# Nanobody design against a Thermoprotei SpoVT-AbrB domain-containing protein

Target: MTRRVEKRLRIRRTSVVPPGQVRLNPKTIKYLKLDDKVEIVIAGKKRLILKVLSMDDIPENEVWGNEKEMREYGIADYTIATCRAPLKSHEVTKREA

Starting nanobody, numbered sequentially: QVQLQESGGGLVQAGGSLRLSCAVSGITISLYSMYWYRQAPGKQRELVAIIQKSGTTLYADSAKGRFTISRDNTKNTVYLQMDNLKPEDTAVYYCNARRGPANYWGQGTQVTVSS

The predicted pose of the binder on its target:
Amino acid sequence: MTRRVEKRLRIRRTSVVPPGQVRLNPKTIKYLKLDDKVEIVIAGKKRLILKVLSMDDIPENEVWGNEKEMREYGIADYTIATCRAPLKSHEVTKREA
Amino acid sequence: QVQLQESGGGLVQAGGSLRLSCAVSGITISLYSMYWYRQAPGKQRELVAIIQKSGTTLYADSAKGRFTISRDNTKNTVYLQMDNLKPEDTAVYYCNARRGPANYWGQGTQVTVSS
């Protein structure tokens, strides 16, 4: 049994990031052992799985997401979220918290 | 001592062009990702354009097709070419340099676009 590596990151909303993806520092991607997606958990209620791409020199403690998409999810700029690699299959049916 | 000094702002008619410059001293810009932000009165500061250390550029939706970020490493200067300007582009424009924990800001230059 292995626990997923997690990191608390500050969400930044910007239109330079297209919908459906987030941008992370390459060091953060490596630390979290991410492949092509990241799981973002807010306040233990809202859970998102988004495509991840790297962006050089973005602060290691930040995750950048699309301005409009984050607003539609009800996520304020500067929100702190727990980020981690998604479970491989998401095989368990989850109730929304 | 690190200094980022913006220039090239001013008053311009809608449809016109301006070229902003950010002259940098105290750091070597080729080692940094360089950013342009803007802030209109009563609005949040927003990211306009990025030129990454690699040379890759990214643009906000409001800037795509009209603005071009570039840099001249020999002059240690970053540029923002702004074409087809609109009144909604009126703002103070800020240059920003980042590398790891380093984060430096300029003082800004006013751009005013009249209709």
């Amino acid at each position: 049994m292995t626990r997923r590596v997690e990191k608390r990151l500050r969400i930044r909303r910007t239109s330079v990031v297209p919908p459906g993806q987030v941008r992370l520092n390459p060091k953060t991607i490596k630390y979290l052992k991410l492949d092509d997606k990241v799981e973002i958990v807010i306040a233990g209620k809202k859970r998102l799985i988004l495509k991840v791409l790297s962006m050089d020199d973005i602060p290691e403690n930040e995750v950048w997401g699309n301005e409009k998409e984050m607003r539609e999810y009800g996520i304020a700029d500067y929100t702190i979220a727990t980020c981690r690699a998604p479970l491989k299959s998401h095989e368990v049916t989850k109730r929304e918290a | 001592q690190v200094q980022l000094q913006e220039s090239g702002g001013g008053l311009v008619q809608a449809g016109g062009s301006l070229r902003l410059s950010c002259a940098v001293s105290g750091i070597t810009i080729s080692l940094y990702s360089m950013y342009w932000y803007r802030q209109a009165p009563g609005k949040q500061r927003e990211l306009v354009a990025i030129i990454q250390k690699s040379g890759t550029t990214l643009y906000a939706d409001s800037a795509k097709g009209r603005f071009t970020i570039s840099r001249d490493n020999t002059k240690n200067t970053v540029y923002l070419q702004m074409d087809n300007l609109k009144p909604e582009d009126t703002a103070v424009y800020y240059c920003n340099a980042r590398r790891g924990p380093a984060n430096y800001w300029g003082q800004g230059t006013q751009v005013t676009v009249s209709s």

All structures and effects on binding here are computational predictions, not measurements.

## 1. S33->R/R99->K

Variant S33->R/R99->K is predicted to be strongly affinity-lowering. In the starting binder, S33 (CDR1) hydrogen-bonds to and packs against target D57, which R99 (CDR3) only grazes. The variant cannot be placed reliably on the target. Arginine may be too bulky for serine's spot despite its complementary charge, though neither change is tested alone.

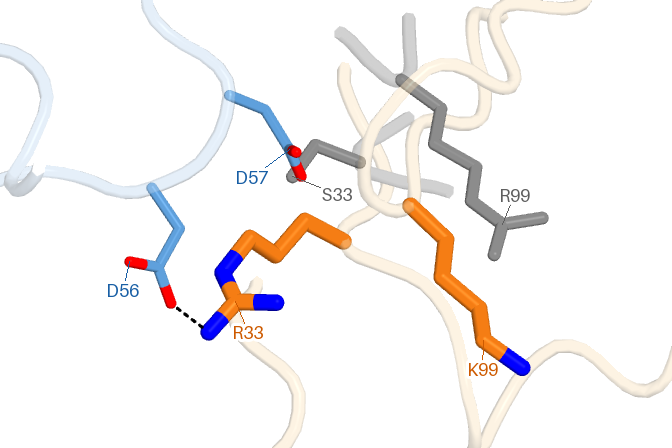
S33->R/R99->K near target D56 and D57, with old side chains gray, new ones orange and target residues blue. In every panel, a dashed line is a polar contact in that particular model; the text counts only contacts that most of the models share.

## 2. T28->S/K53->R

In silico, T28->S/K53->R should leave affinity about the same. Binder position 28 (CDR1) stays off the target. In CDR2, K53 has no lasting contact, whereas R53 forms a salt bridge with target D57. That bridge brings no evident gain, and the starting sequence remains the working design.

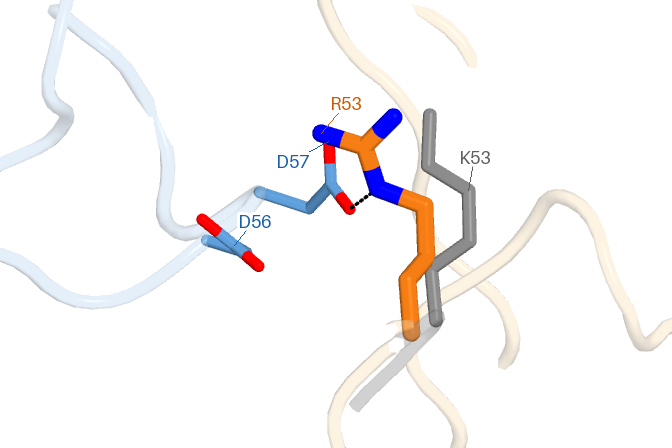
K53->R near target D56 and D57.

## 3. Y35->G/Y59->F

The Y35->G/Y59->F form is expected to grip the target far less tightly. Binder Y35 (CDR1) lightly touches target M55, D57 and W64, and Y59 (CDR2) brushes target S15 and V16. No dependable binding arrangement emerges for the variant. Glycine removes a whole ring while phenylalanine drops only a hydroxyl, making position 35 the likelier cause.

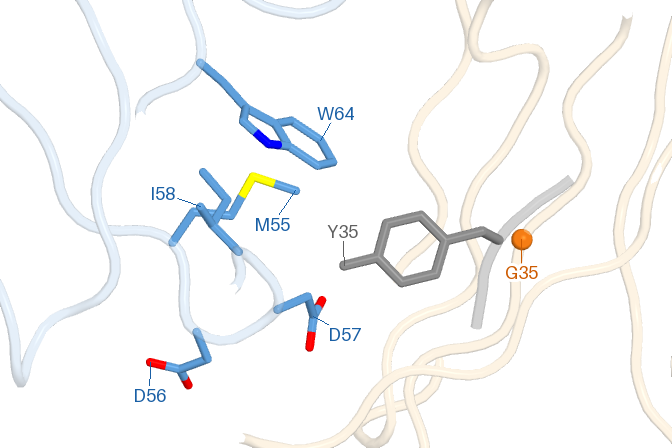
Y35->G near target M55, D56, D57, I58 and W64.

## 4. Q52->H/K53->N

Assuming the binder acquires Q52->H/K53->N, the modelled complex will be much less stable. Q52 (CDR2) sits in light contact with target M55 and D56, and K53 has no regular partner. The variant's position is too uncertain to read contacts from. Losing a flexible amide and a positive charge beside an acidic loop could both matter.

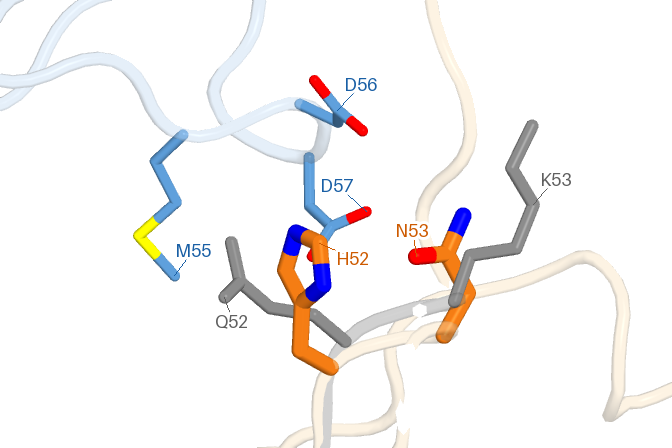
Q52->H/K53->N near target M55, D56 and D57.

## 5. S33->N/Y35->I

Variant S33->N/Y35->I is predicted to lower affinity sharply, and again lacks a reliable placement. Asparagine enlarges the small residue that hydrogen-bonds to target D57, while isoleucine replaces the ring near target W64 with a shorter, branched chain. Either could spoil the fit of CDR1.

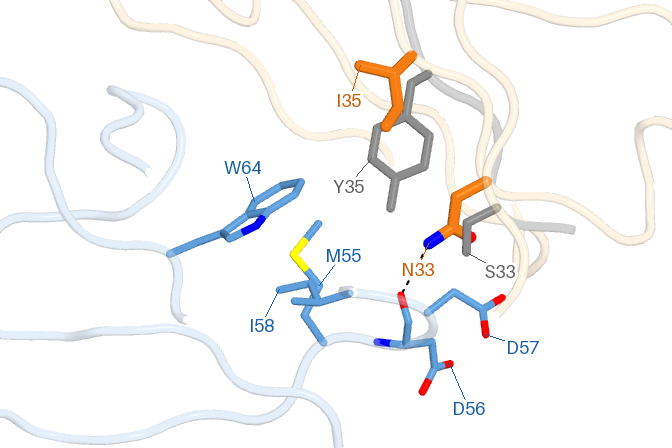
S33->N/Y35->I near target M55, D56, D57, I58 and W64.

## 6. K53->R/P101->R

In silico, K53->R/P101->R should raise affinity. Unlike the lysine, binder R53 packs against target D56 and forms salt bridges with both D56 and D57; its broad guanidinium group suits neighboring carboxylates. Position 101 (CDR3) has no consistent contact before or after. Since R53 brings no gain in design 2, R101 may contribute through charge or loop shape. Both changes enter the working design.

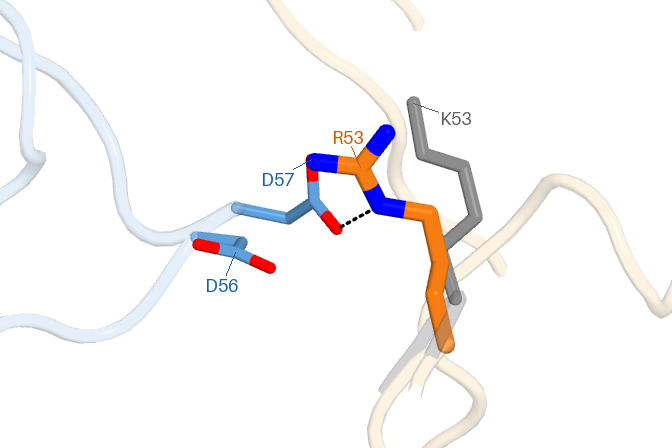
K53->R beside target D56 and D57.

## 7. T28->S/S54->D

The T28->S/S54->D form is predicted to grip the target about as tightly as the working design. Neither binder position 28 nor 54 (CDR2) engages the target, with old or new side chains, which probably explains why even an added negative charge is tolerated. Neither change is kept.

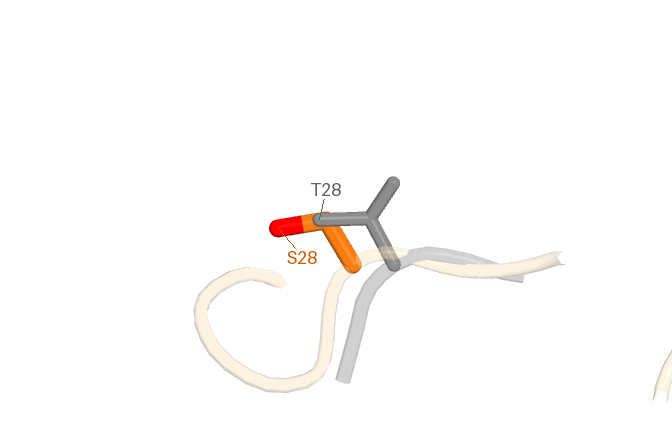
T28->S, with no target residue near enough to draw.

## 8. S54->D/Y59->F

With S54->D/Y59->F, the computed complex is about as stable as before, and the working design stands. Binder D54 again finds no partner, and F59 brushes target S15 and V16 just as tyrosine does. The hydroxyl seems dispensable, which supports suspecting G35 in design 3.

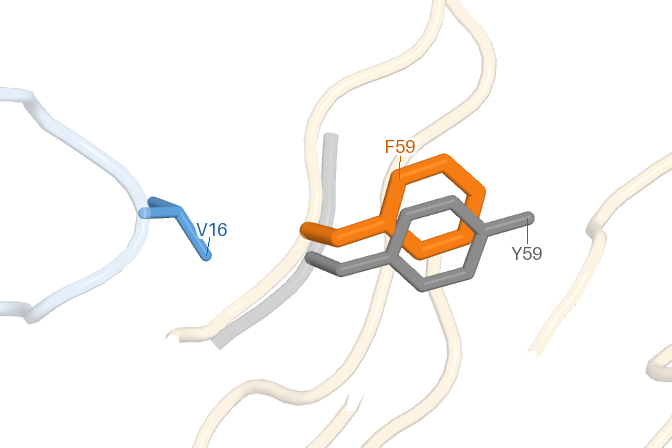
Y59->F near target V16.

## 9. S33->H/G100->Y

Variant S33->H/G100->Y is predicted to be strongly affinity-lowering. Both original residues hydrogen-bond to target D57, with G100 (CDR3) using its backbone. With rings at both sites, the binder has no trustworthy placement. Crowding around D57 is plausible, and would fit the other enlargements of S33.

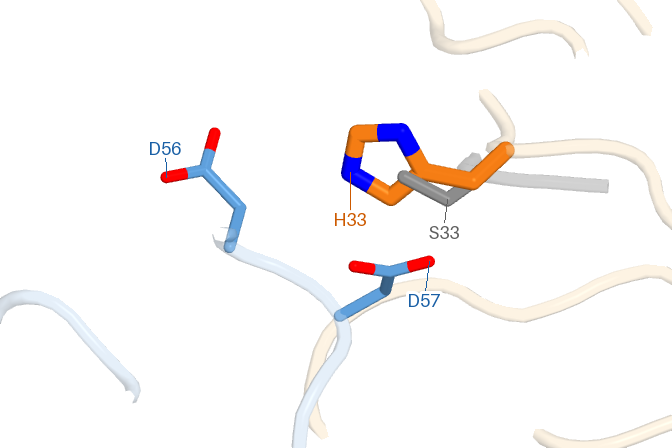
S33->H near target D56 and D57.

## 10. R53->P/R99->P

In silico, R53->P/R99->P should lower affinity. Binder P53 loses the packing on target D56 and both salt bridges, and P99 loses a faint contact with D57. The G100 backbone bond to D57 also disappears, perhaps because proline constrains CDR3. A new backbone bond between binder S33 and D57 apparently cannot compensate.

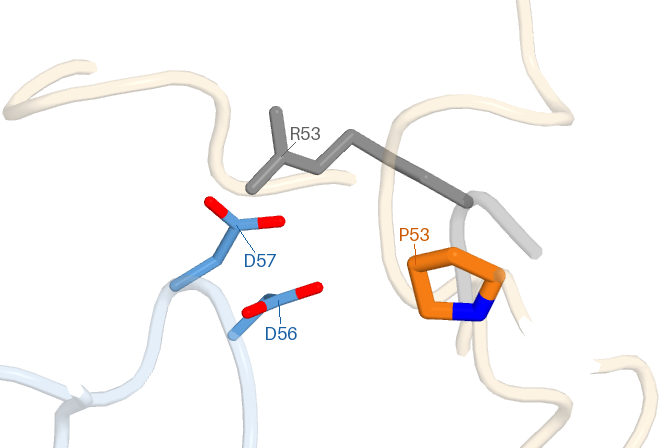
R53->P near target D56 and D57.

## 11. I29->V/Y32->L

The I29->V/Y32->L form is expected to grip the target more tightly. Neither CDR1 position holds a contact with the target before or after, so contacts do not explain the gain. The smaller side chains might help the loop settle. The working design takes both.

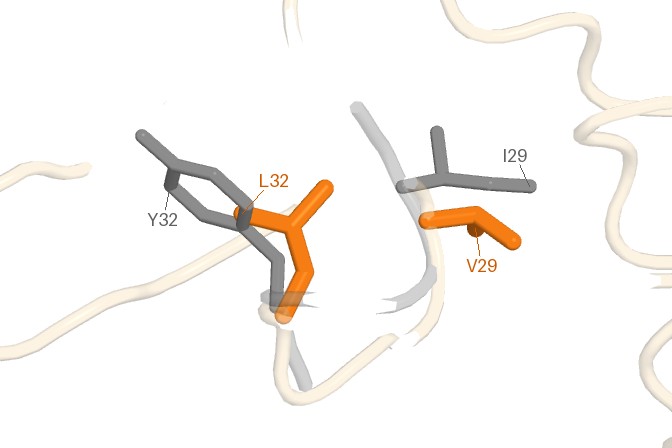
I29->V/Y32->L, with no target residue near enough to draw.

## 12. Y35->F/G100->I

Assuming the binder acquires Y35->F/G100->I, the modelled complex will be less stable. Y35 now packs against target W64, and F35 does too; I100 preserves the backbone bond to target D57. Elsewhere, binder R98 gains packing on D57 while binder L58 loses it on target M55. The missing hydroxyl or the bulkier CDR3 may shift the fit.

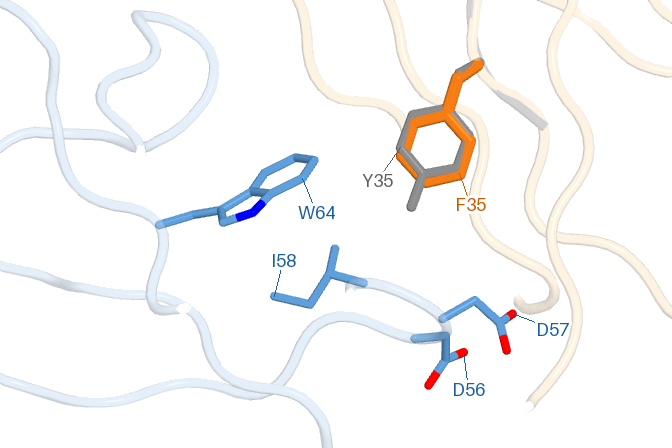
Y35->F near target D56, D57, I58 and W64.

## 13. Y59->F/N103->S

Variant Y59->F/N103->S is predicted to be affinity-enhancing, and becomes the working design. Binder F59 still only skims target S15 and V16, and position 103 (CDR3) stays out of contact. The differences lie elsewhere: Y35 gains packing on target I58, Q52 packs on target D56, and R53 adds a backbone bond to D56, while S33 loses its packing on target D57. The effect looks indirect, and neither change can be credited alone.

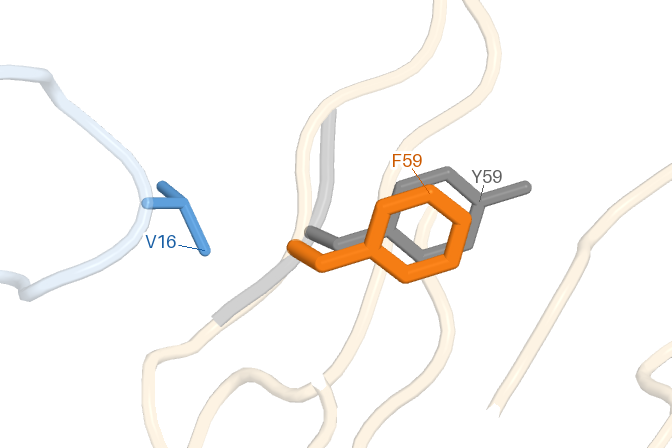
Y59->F beside target V16.

## 14. Y35->R/R99->K

In silico, Y35->R/R99->K should lower affinity greatly. Binder Y35 by now hydrogen-bonds to the backbone of target D56 and packs against I58 and W64. R35 merely grazes D57, I58 and W64, and K99 loses arginine's light touch on D57, although binder R98 gains a bond to that residue's backbone. A flexible, charged chain probably substitutes poorly for a ring against hydrophobic partners.

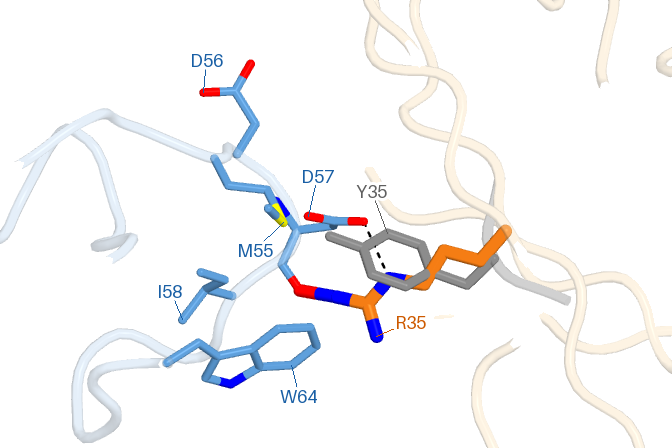
Y35->R near target M55, D56, D57, I58 and W64.

## 15. R99->Y/R101->H

The R99->Y/R101->H form is predicted to grip the target about as tightly, and is not kept. Binder Y99 grazes target D57 much as arginine does. R101, which has a salt bridge to target E60 in the working design, gives way to a histidine that hydrogen-bonds to E60. A polar partner may be enough there.

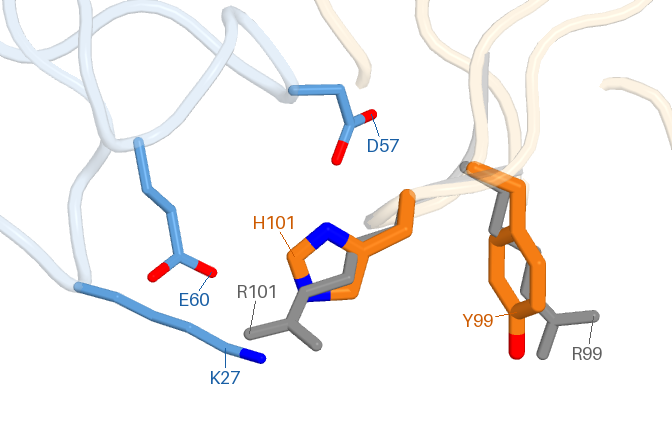
R99->Y/R101->H near target K27, D57 and E60.

## 16. Y35->D/S54->T

With Y35->D/S54->T, the computed complex is less stable. Binder D35 loses all of tyrosine's contacts, and T54 loses serine's slight touch on target D56. Q52 lets go of D56 and R53 loses its backbone bond there, while S33 regains packing on target D57 and R98 bonds to the backbone of both aspartates. A short carboxylate seems ill suited to a hydrophobic patch bordered by acids.

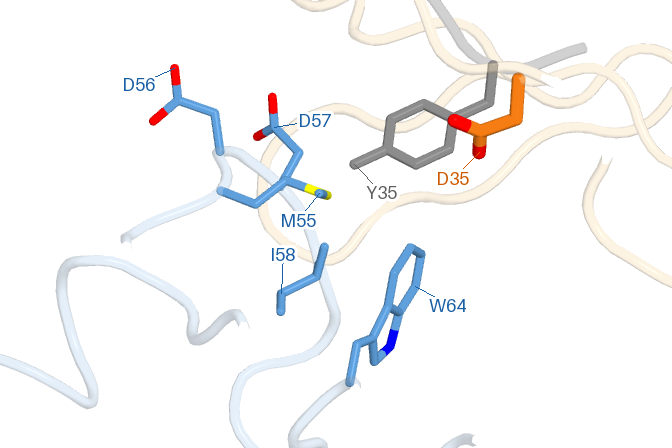
Y35->D near target M55, D56, D57, I58 and W64.

## 17. R53->I/F59->V

Variant R53->I/F59->V is predicted to lower affinity sharply. Binder I53 only brushes target D56 and D57, giving up the salt bridges, packing and backbone bond. V59 retains light contact with target S15 and V16. Packing is also lost between binder Y35, Q52 and L58 and target I58, D56 and M55, respectively. Removing the charged anchor plausibly loosens its surroundings, though V59 may share responsibility.

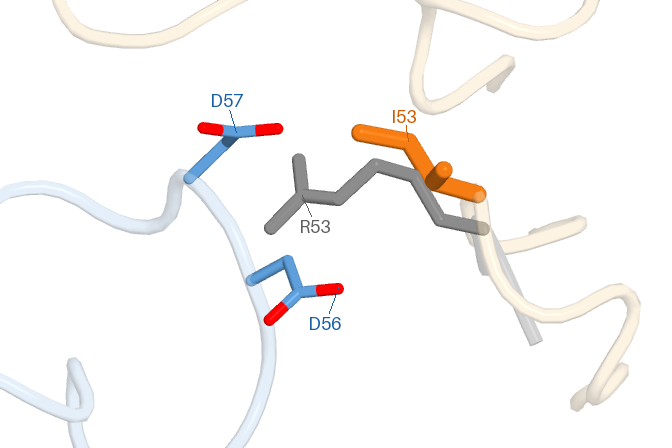
R53->I near target D56 and D57.

## Final design and what the target wants

Design 13 is the best overall, carrying I29->V/Y32->L/K53->R/Y59->F/P101->R/N103->S. Its predicted binding is far better than the starting nanobody's, with moderate confidence in the interface.

Final sequence: QVQLQESGGGLVQAGGSLRLSCAVSGITVSLLSMYWYRQAPGKQRELVAIIQRSGTTLFADSAKGRFTISRDNTKNTVYLQMDNLKPEDTAVYYCNARRGRASYWGQGTQVTVSS

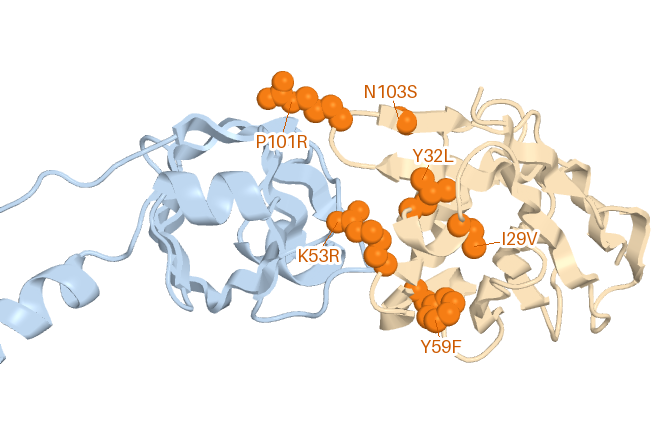
The final complex, with the target pale blue, the binder pale orange and side chains that differ from the start as orange spheres.

The predictions favor a binder that surrounds the target's acidic loop with positive and polar groups. Arginine at binder position 53 bridges D56 and D57, supported by Q52 on D56 and by a small S33, R98 and the G100 backbone on D57. At binder position 101, arginine or histidine can pair with target E60.

They also favor hydrophobic cover alongside. Tyrosine at binder position 35 packs on target I58 and W64 while hydrogen-bonding to the D56 backbone. Binder I50 and L58 cover target M55, and in the framework, L47 meets target V16 and W64 while D61 contacts target S15.

The changes to avoid are replacing Y35, enlarging S33 or G100, and putting an uncharged residue at 53. Each accompanies weaker predicted binding whenever tried, though always alongside a second change. Binder positions 28 and 54 appear more forgiving, and residues out of contact, such as 29 and 32, can still be worth varying.